Target, a TfoX N-terminal domain-containing protein from bacteria: MTDPYASVKAHFEDVEGVIVNAGRGAQGLKVGKKMFAMFYKGDLLLTLPEARVEALIAAGRGLPFDPGTGKVMKNRVLIPASKKRTWIKLCEEAAEAAG

Starting antibody Fv, with heavy and light chains each numbered sequentially: VH: DVQLQESGPSLVKPSQTLSLTCSVTGDSITRGVWSWIRKFPGNRLEYMGYVGFSGRTFYNPSLKSRISITRDTSKNQYYLDLNSVTTEDTATYYCANSPLDYWGQGTLVTVSA VL: DIVLTQSPATLSVTPGNSVSLSCRASQSVDEYLHWYQQKSHESPRLLIKYASESVSGIPSRFSGSGSGTDFTLSINSVETEDFGMYFCQQGETPYLTFGGGTKLEIK

Structure prediction before any mutation:
Amino acid sequence: MTDPYASVKAHFEDVEGVIVNAGRGAQGLKVGKKMFAMFYKGDLLLTLPEARVEALIAAGRGLPFDPGTGKVMKNRVLIPASKKRTWIKLCEEAAEAAG
Amino acid sequence: DVQLQESGPSLVKPSQTLSLTCSVTGDSITRGVWSWIRKFPGNRLEYMGYVGFSGRTFYNPSLKSRISITRDTSKNQYYLDLNSVTTEDTATYYCANSPLDYWGQGTLVTVSA
Amino acid sequence: DIVLTQSPATLSVTPGNSVSLSCRASQSVDEYLHWYQQKSHESPRLLIKYASESVSGIPSRFSGSGSGTDFTLSINSVETEDFGMYFCQQGETPYLTFGGGTKLEIK
């Protein structure tokens, strides 16, 4: 039962202004009330500006995210677990965008 | 699997606009980011730009004043317009998905008087 | 712009021998370096993604290594169908760039 998010959580526990949300409901990282990273079914779902989401997808660094509606969420990008080593730096970017 | 197919004229005169169509099957173009790339004589590849989810574009700075990438979601097609062409724009033009793992077959466009 | 420099420009090899192709980036691209093969009259085909990850349908004789600025594509026991052009491509930035290519030809 390995927590795929353990290293991300550990990194942000000491970062001022970032809340590691491990309670009930959606799990992830917040700045204030804004969840900028969601722990999503073993992958990482980031909230970023639309242009940055498109740039990451264009470069092959993330995947479009459709929550089951048939439409991609323009300000969300999915970073697969296979790219876990990139999660912390991208989370730092998303935290900065949220703050 | 996504399939892409370029279409358009094979010959364009200098100073005219080069216009190409990419027809996409196997997925909706509203679900991804879609690119144009060209290959010059001598095998140099140049990334030209993309169109994203809502029609937002990104262009190679060297082309920014001349390039337009647009789409028609009802036809599942996206387009390249390159204005004021010269013989230096002679190349094989490719459309591709992002992250460039599905490519069209390419279309040679010659710019000649 | 991130410049990718491929060497050698042309590599002559006898089928059955192994070769290595080099790609060097002008600044770090981390692991976001991809390799393509392009044979005459064909579209580019992705061979290796993220410096070293295999691609479904690509023969195992193709492998990649490196990170940061120095990358290598290795072809073990070259076959006659492997002759053609090889390009590296960086995906660190949305302004994607390609190397100038290496031509692999029969010796």

All structures and binding effects here are computed rather than measured, and they may be mistaken.

## Step 1: Heavy 31, light 94

How do heavy Arg31Tyr and light Pro94Leu change affinity for the target? They are predicted to lower it sharply, so the starting design remains the template, the best design so far.

Heavy Arg31 forms a salt bridge with target Asp66 and a hydrogen bond to the backbone of target Gly70. Tyrosine gives these up to lie against target Lys71, Val72 and Lys74, and nearby heavy-chain packing loosens. Light Leu94 gains contact with target Ala55, so losing the arginine is the likelier cause.

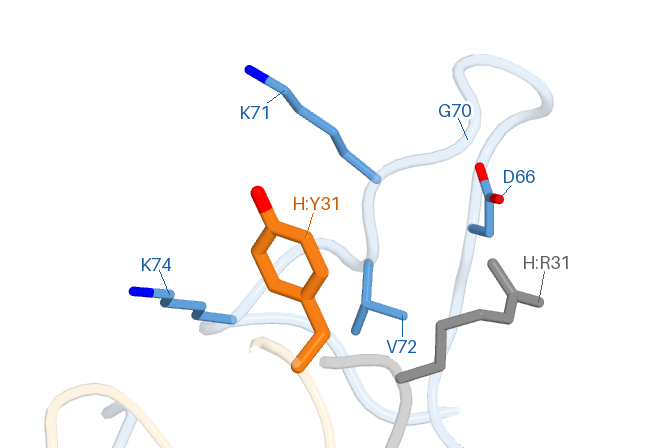
Heavy Arg31Tyr, old side chain gray and new orange, with target Asp66, Gly70, Lys71, Val72 and Lys74 in blue. Only one of the repeated predictions is pictured each time, with dashes for its possible hydrogen bonds; the discussion ignores those that don't recur across predictions.

## Step 2: Heavy 50, light 32

With heavy Tyr50Gln and light Tyr32Asn, would the complex be more or less stable? Much less stable, by prediction.

In the template, heavy Tyr50 rests on target Glu54 and Ala58, and light Tyr32 on target Arg61 and Thr86. The variant cannot be placed reliably. Small amides may fail to replace the broad rings, though neither mutation is tested alone.

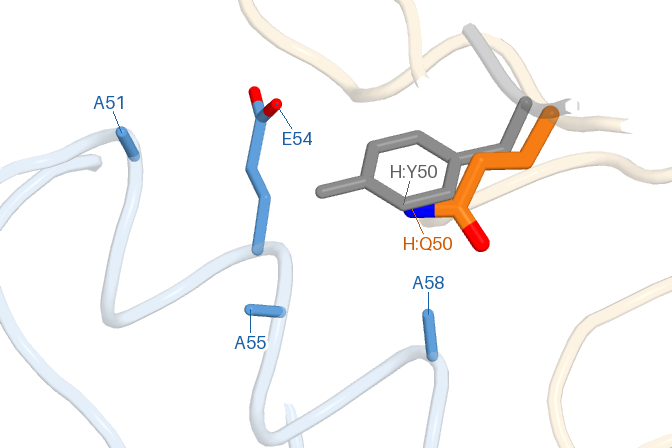
Heavy Tyr50Gln with target Ala51, Glu54, Ala55 and Ala58.

## Step 3: Light 31 and 91

Do light Glu31Arg and Gly91Ile reduce the binder's hold? Yes, the predicted hold is reduced.

Light Glu31 pairs with target Arg85, whereas arginine puts like charges together, a plausible penalty. Light Ile91 presses on target Ala59, which glycine only grazes, but the added packing brings no net benefit.

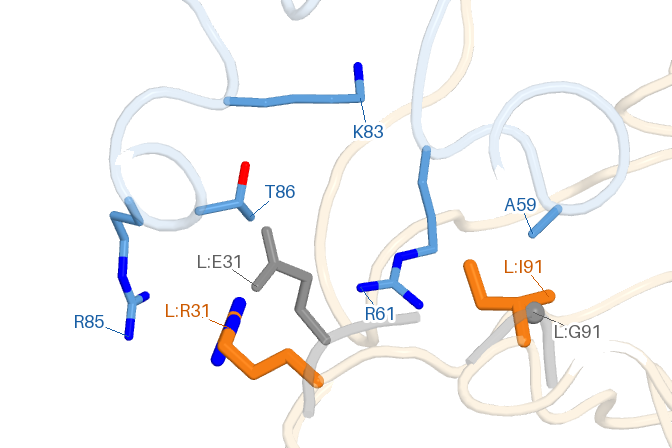
Light Glu31Arg and Gly91Ile with target Ala59, Arg61 and Arg85.

## Step 4: Light 50 and 92

What do light Tyr50Arg and Glu92Gln do to affinity? They are expected to lower it.

Light Tyr50 hydrogen-bonds to the backbone of target Gly60 and lies against target Lys83. Arginine bonds to the backbone of target Ser82 instead and brings positive charge beside that lysine, probably a poor match. Light Gln92 keeps the backbone hydrogen bond to target Arg61 but loses the salt bridge.

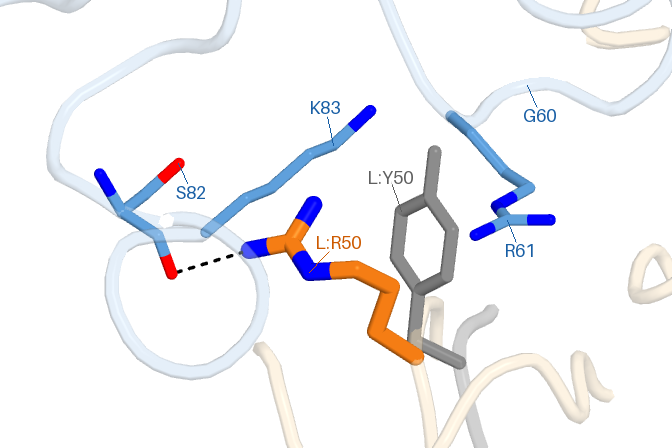
Light Tyr50Arg with target Gly60, Ser82 and Lys83.

## Step 5: Heavy 52, light 91

Would heavy Gly52His and light Gly91Ala make the complex more or less stable? It is computed to be far less stable.

Heavy Gly52 just brushes target Glu54, as light Gly91 does target Ala59 and Arg61. Side chains may crowd these sites or distort the loops, but there is no dependable model of the variant complex to check.

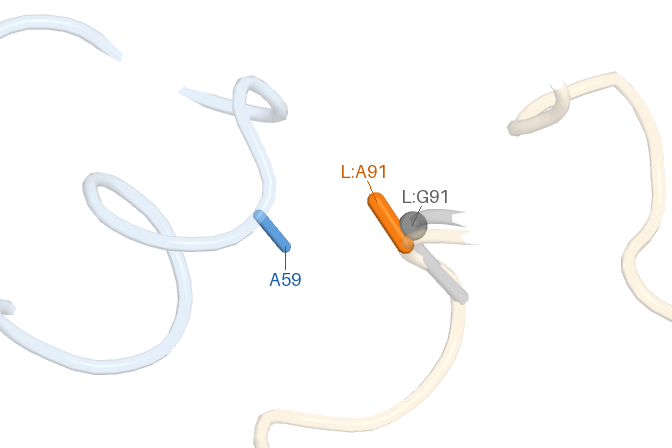
Light Gly91Ala, laid onto the template's pose, with target Ala59.

## Step 6: Heavy 54 and 56

Do heavy Ser54Lys and Arg56Val loosen the grip on the target? Yes, the modelled grip is much weaker.

Heavy Arg56 forms salt bridges with target Glu50 and Glu54, which a short, neutral valine cannot make. Heavy Ser54 touches target Lys74, and lysine reaches target Glu50 but also places a like charge near Lys74. Lost attraction and added repulsion may both contribute.

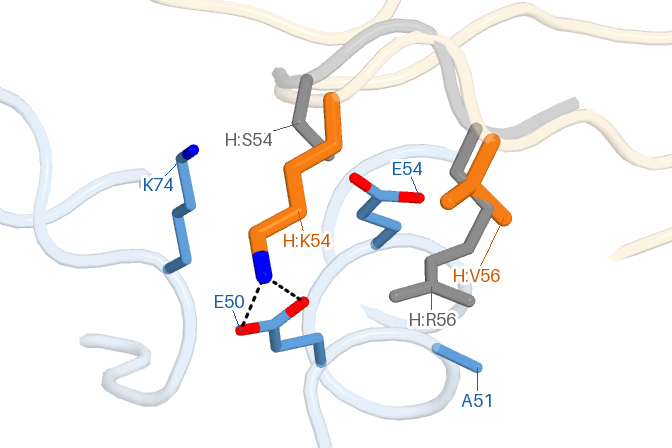
Heavy Ser54Lys and Arg56Val with target Glu50, Glu54 and Lys74.

## Step 7: Heavy 53 and 54

How does affinity respond to heavy Phe53Trp and Ser54Gly? It is predicted to fall.

Tryptophan keeps the phenylalanine's packing partners and adds target Pro64, but the backbone hydrogen bond to target Glu54 disappears. Heavy Gly54 also gives up most contact with target Lys74. The larger ring and more flexible neighbor may seat this loop less well.

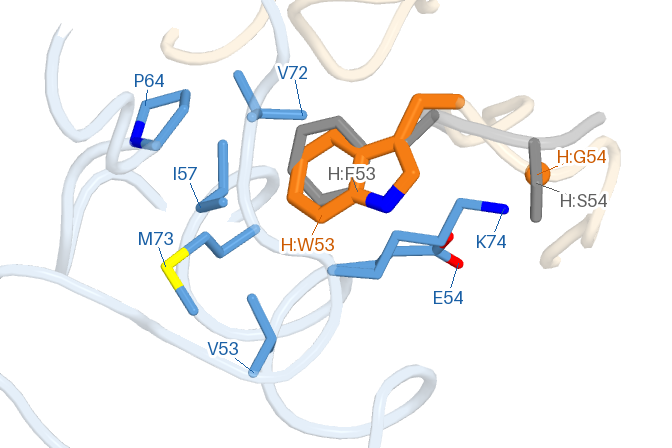
Heavy Phe53Trp and Ser54Gly with target Glu54, Ile57, Pro64, Val72 and Lys74.

## Step 8: Heavy 52, light 31

If heavy Gly52Arg and light Glu31Asp went in, would stability rise or fall? The prediction is a steep fall.

No trustworthy arrangement of the complex emerges. Light Asp31 retains the charge that pairs with target Arg85, though with shorter reach. Replacing heavy Gly52 with a bulky residue is more drastic and, given step 5, more suspect.

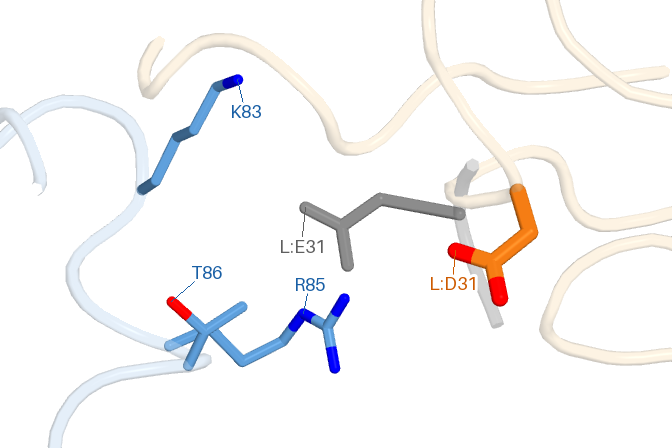
Light Glu31Asp with target Lys83, Arg85 and Thr86.

## Step 9: Light 50 and 93

Do light Tyr50Lys and Thr93Leu weaken the hold? Yes, the computed hold drops greatly.

Light Lys50 loses the tyrosine's bond to target Gly60 and sits near the positive target Lys83, echoing step 4. Salt bridges also vanish between light Glu53 and target Lys83, and between heavy Arg56 and target Glu54. Light Leu93 gains packing against target Ala55 and Ala58, apparently too little to compensate.

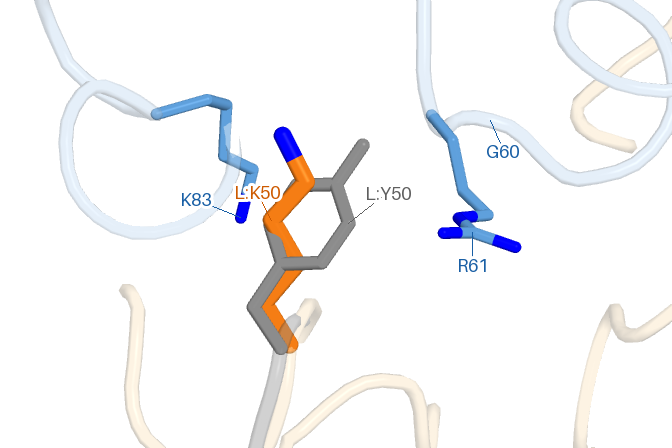
Light Tyr50Lys with target Gly60, Arg61 and Lys83.

## Step 10: Heavy 52 and 53

How do heavy Gly52Lys and Phe53Leu affect affinity? They are expected to lower it severely.

In the template, heavy Phe53 covers target Val53, Glu54, Ile57, Val72 and Lys74. The variant's placement is too uncertain to show what leucine retains. Histidine, arginine and lysine at heavy 52 all accompany this same result, suggesting a need for glycine's small size or backbone freedom.

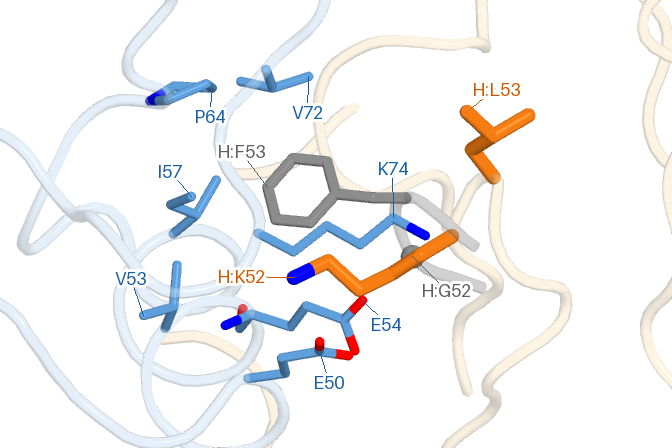
Heavy Gly52Lys and Phe53Leu, laid onto the template's pose, with target Val53, Glu54, Ile57 and Val72.

## Step 11: Heavy 33 and 98

Would the complex be more or less stable with heavy Val33Phe and Ser98Asn? Far less stable, according to the prediction.

Heavy Val33 and Ser98 both sit against Ile57 and Ala58 on a target helix, and the valine also meets target Glu54. Enlarging both may overfill this space, though the variant yields no reliable structure to confirm it.

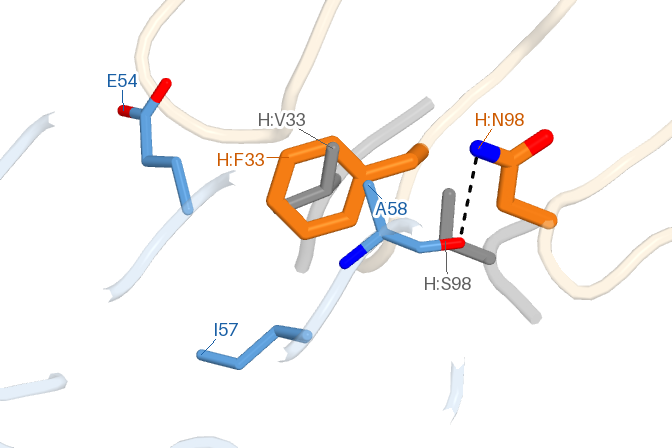
Heavy Val33Phe and Ser98Asn with target Glu54, Ile57 and Ala58.

## Step 12: Heavy 53 and 99

Do heavy Phe53Leu and Pro99Gly reduce the hold? No, the predicted hold becomes firmer, and both mutations enter the template.

Heavy Pro99 leans on target Gly60, whereas glycine forms a backbone-to-backbone hydrogen bond with target Ala58. Glycine has the amide hydrogen and flexibility that proline lacks, which may explain the gain, though the pair is not separated.

Heavy Leu53 gives up target Val53 and Ile57 but keeps the other packing and the backbone bond to target Glu54. Its acceptance here further implicates heavy Gly52Lys in step 10.

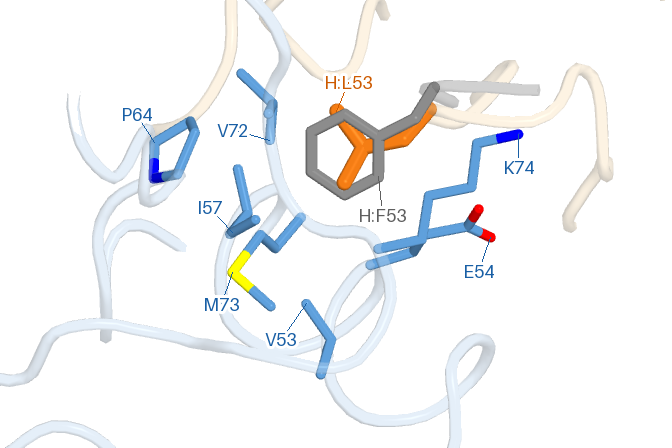
Heavy Phe53Leu with target Val53, Glu54, Ile57, Val72 and Lys74.

## Step 13: Heavy 32, light 92

What happens to affinity with heavy Gly32Asn and light Glu92Leu? It is predicted to rise, and both are carried forward.

Heavy Asn32 only skims target Ile57 and Pro64, hardly more than glycine does. Light Leu92 loses the salt bridge to target Arg61 while keeping the backbone hydrogen bond. That bridge seems dispensable, but the contacts do not explain the improvement.

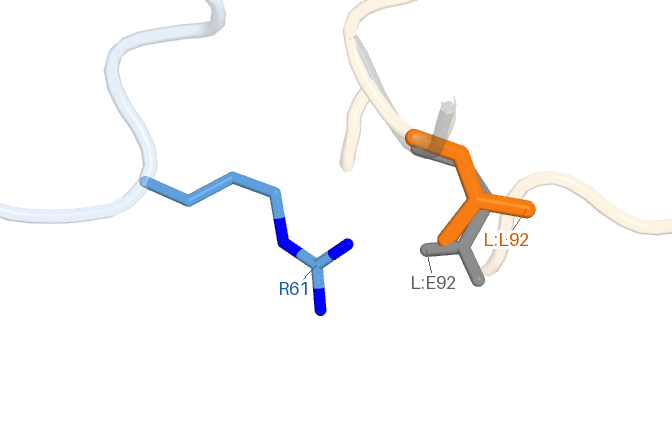
Light Glu92Leu with target Arg61.

## Step 14: Heavy 98, light 94

With heavy Ser98Gly and light Pro94Glu, is the complex more or less stable? More stable, as modelled, so the template takes both.

Heavy Gly98 largely gives up serine's contact with target Ile57, while neighboring heavy Gly99 gains a hydrogen bond to that residue's backbone. Light Tyr50 gains packing against target Gly60, and light Glu94 touches target Ala55 as proline does. A more pliable heavy loop may fit the helix better, although either mutation could be responsible.

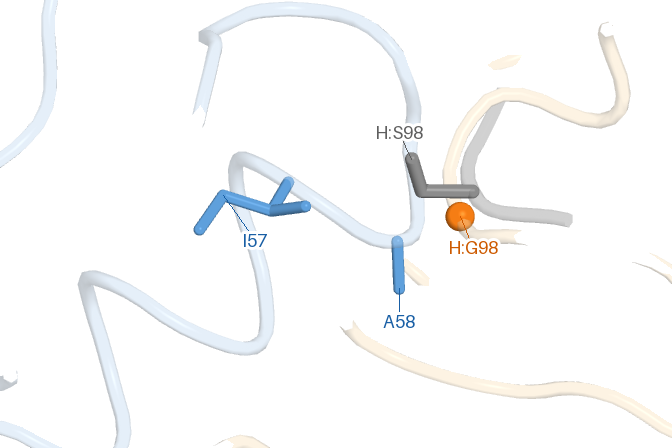
Heavy Ser98Gly with target Ile57 and Ala58.

## Step 15: Heavy 101, light 91

Do heavy Asp101Glu and light Gly91Ser loosen the hold? Yes, it is expected to weaken.

Neither acid at heavy 101 contacts the target steadily. Light Ser91 gains packing on target Ala59 and a hydrogen bond to its backbone, but light Tyr50 stops resting on target Gly60. The new contact may come at the expense of the surrounding fit.

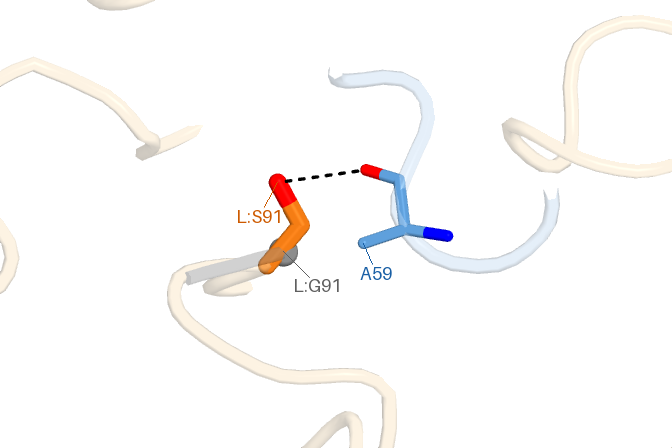
Light Gly91Ser with target Ala59.

## Step 16: Heavy 30, light 91

How do heavy Thr30Asp and light Gly91Pro change affinity? They are predicted to lower it.

Heavy Asp30 loses threonine's faint contact with target Val72. Light Pro91 settles on target Ala59 and light Glu31 gains packing on target Arg85. However, light Tyr50 loses its packing on target Gly60, and light Glu53 its salt bridge to target Lys83. Filling position 91 may again shift the light chain.

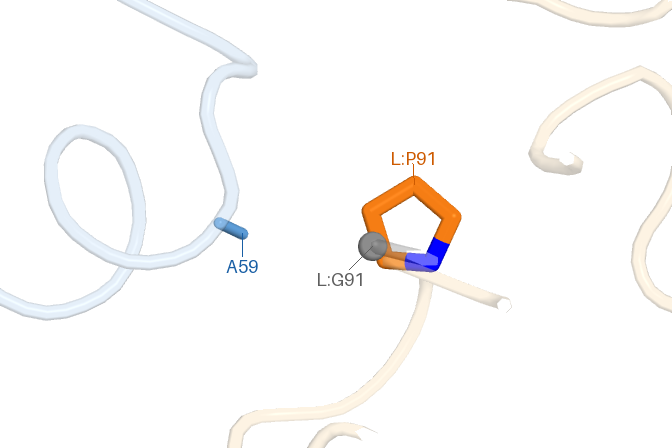
Light Gly91Pro with target Ala59.

## The resulting design

The best design comes from step 14 and is predicted to bind far better than the start. It carries heavy Gly32Asn, Phe53Leu, Ser98Gly and Pro99Gly, with light Glu92Leu and Pro94Glu.

Its sequence: VH: DVQLQESGPSLVKPSQTLSLTCSVTGDSITRNVWSWIRKFPGNRLEYMGYVGLSGRTFYNPSLKSRISITRDTSKNQYYLDLNSVTTEDTATYYCANGGLDYWGQGTLVTVSA VL: DIVLTQSPATLSVTPGNSVSLSCRASQSVDEYLHWYQQKSHESPRLLIKYASESVSGIPSRFSGSGSGTDFTLSINSVETEDFGMYFCQQGLTEYLTFGGGTKLEIK

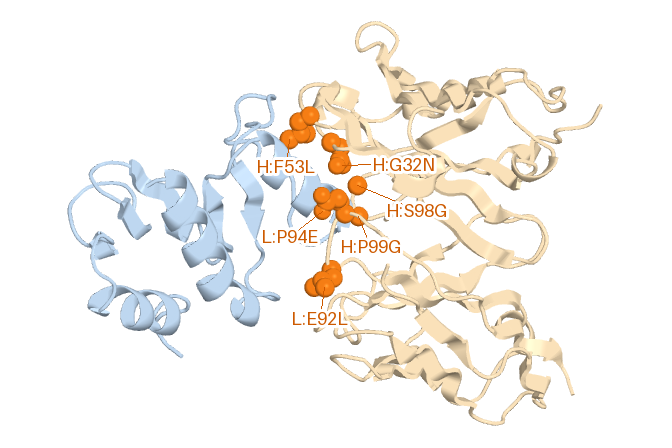
The whole final complex, target pale blue and binder pale orange, with side chains that differ from the start as orange spheres.

## What this target wants

Because all mutations come in pairs, preferences at single positions are inferences. The predictions favor complementary charges: heavy Arg31 facing target Asp66, heavy Arg56 facing target Glu50 and Glu54, and light Glu31 and Glu53 facing the target's Lys83 and Arg85 patch.

Along the target stretch from Glu54 to Arg61, they favor tyrosines at heavy 50, light 32 and light 50, a compact valine at heavy 33, and leucines at heavy 53 and light 96. Heavy Ser54 hydrogen-bonds to target Glu54. Glycines at heavy 98 and 99 appear to let backbone meet backbone, and light 92 can bond to target Arg61 without being acidic.

The predictions disfavor replacing heavy Gly52 or light Gly91, adding bulk at heavy 33 and 98 together, removing the heavy-chain arginines at 31 and 56, and putting positive charge at light 31, light 50 or heavy 54, beside the target's own basic residues.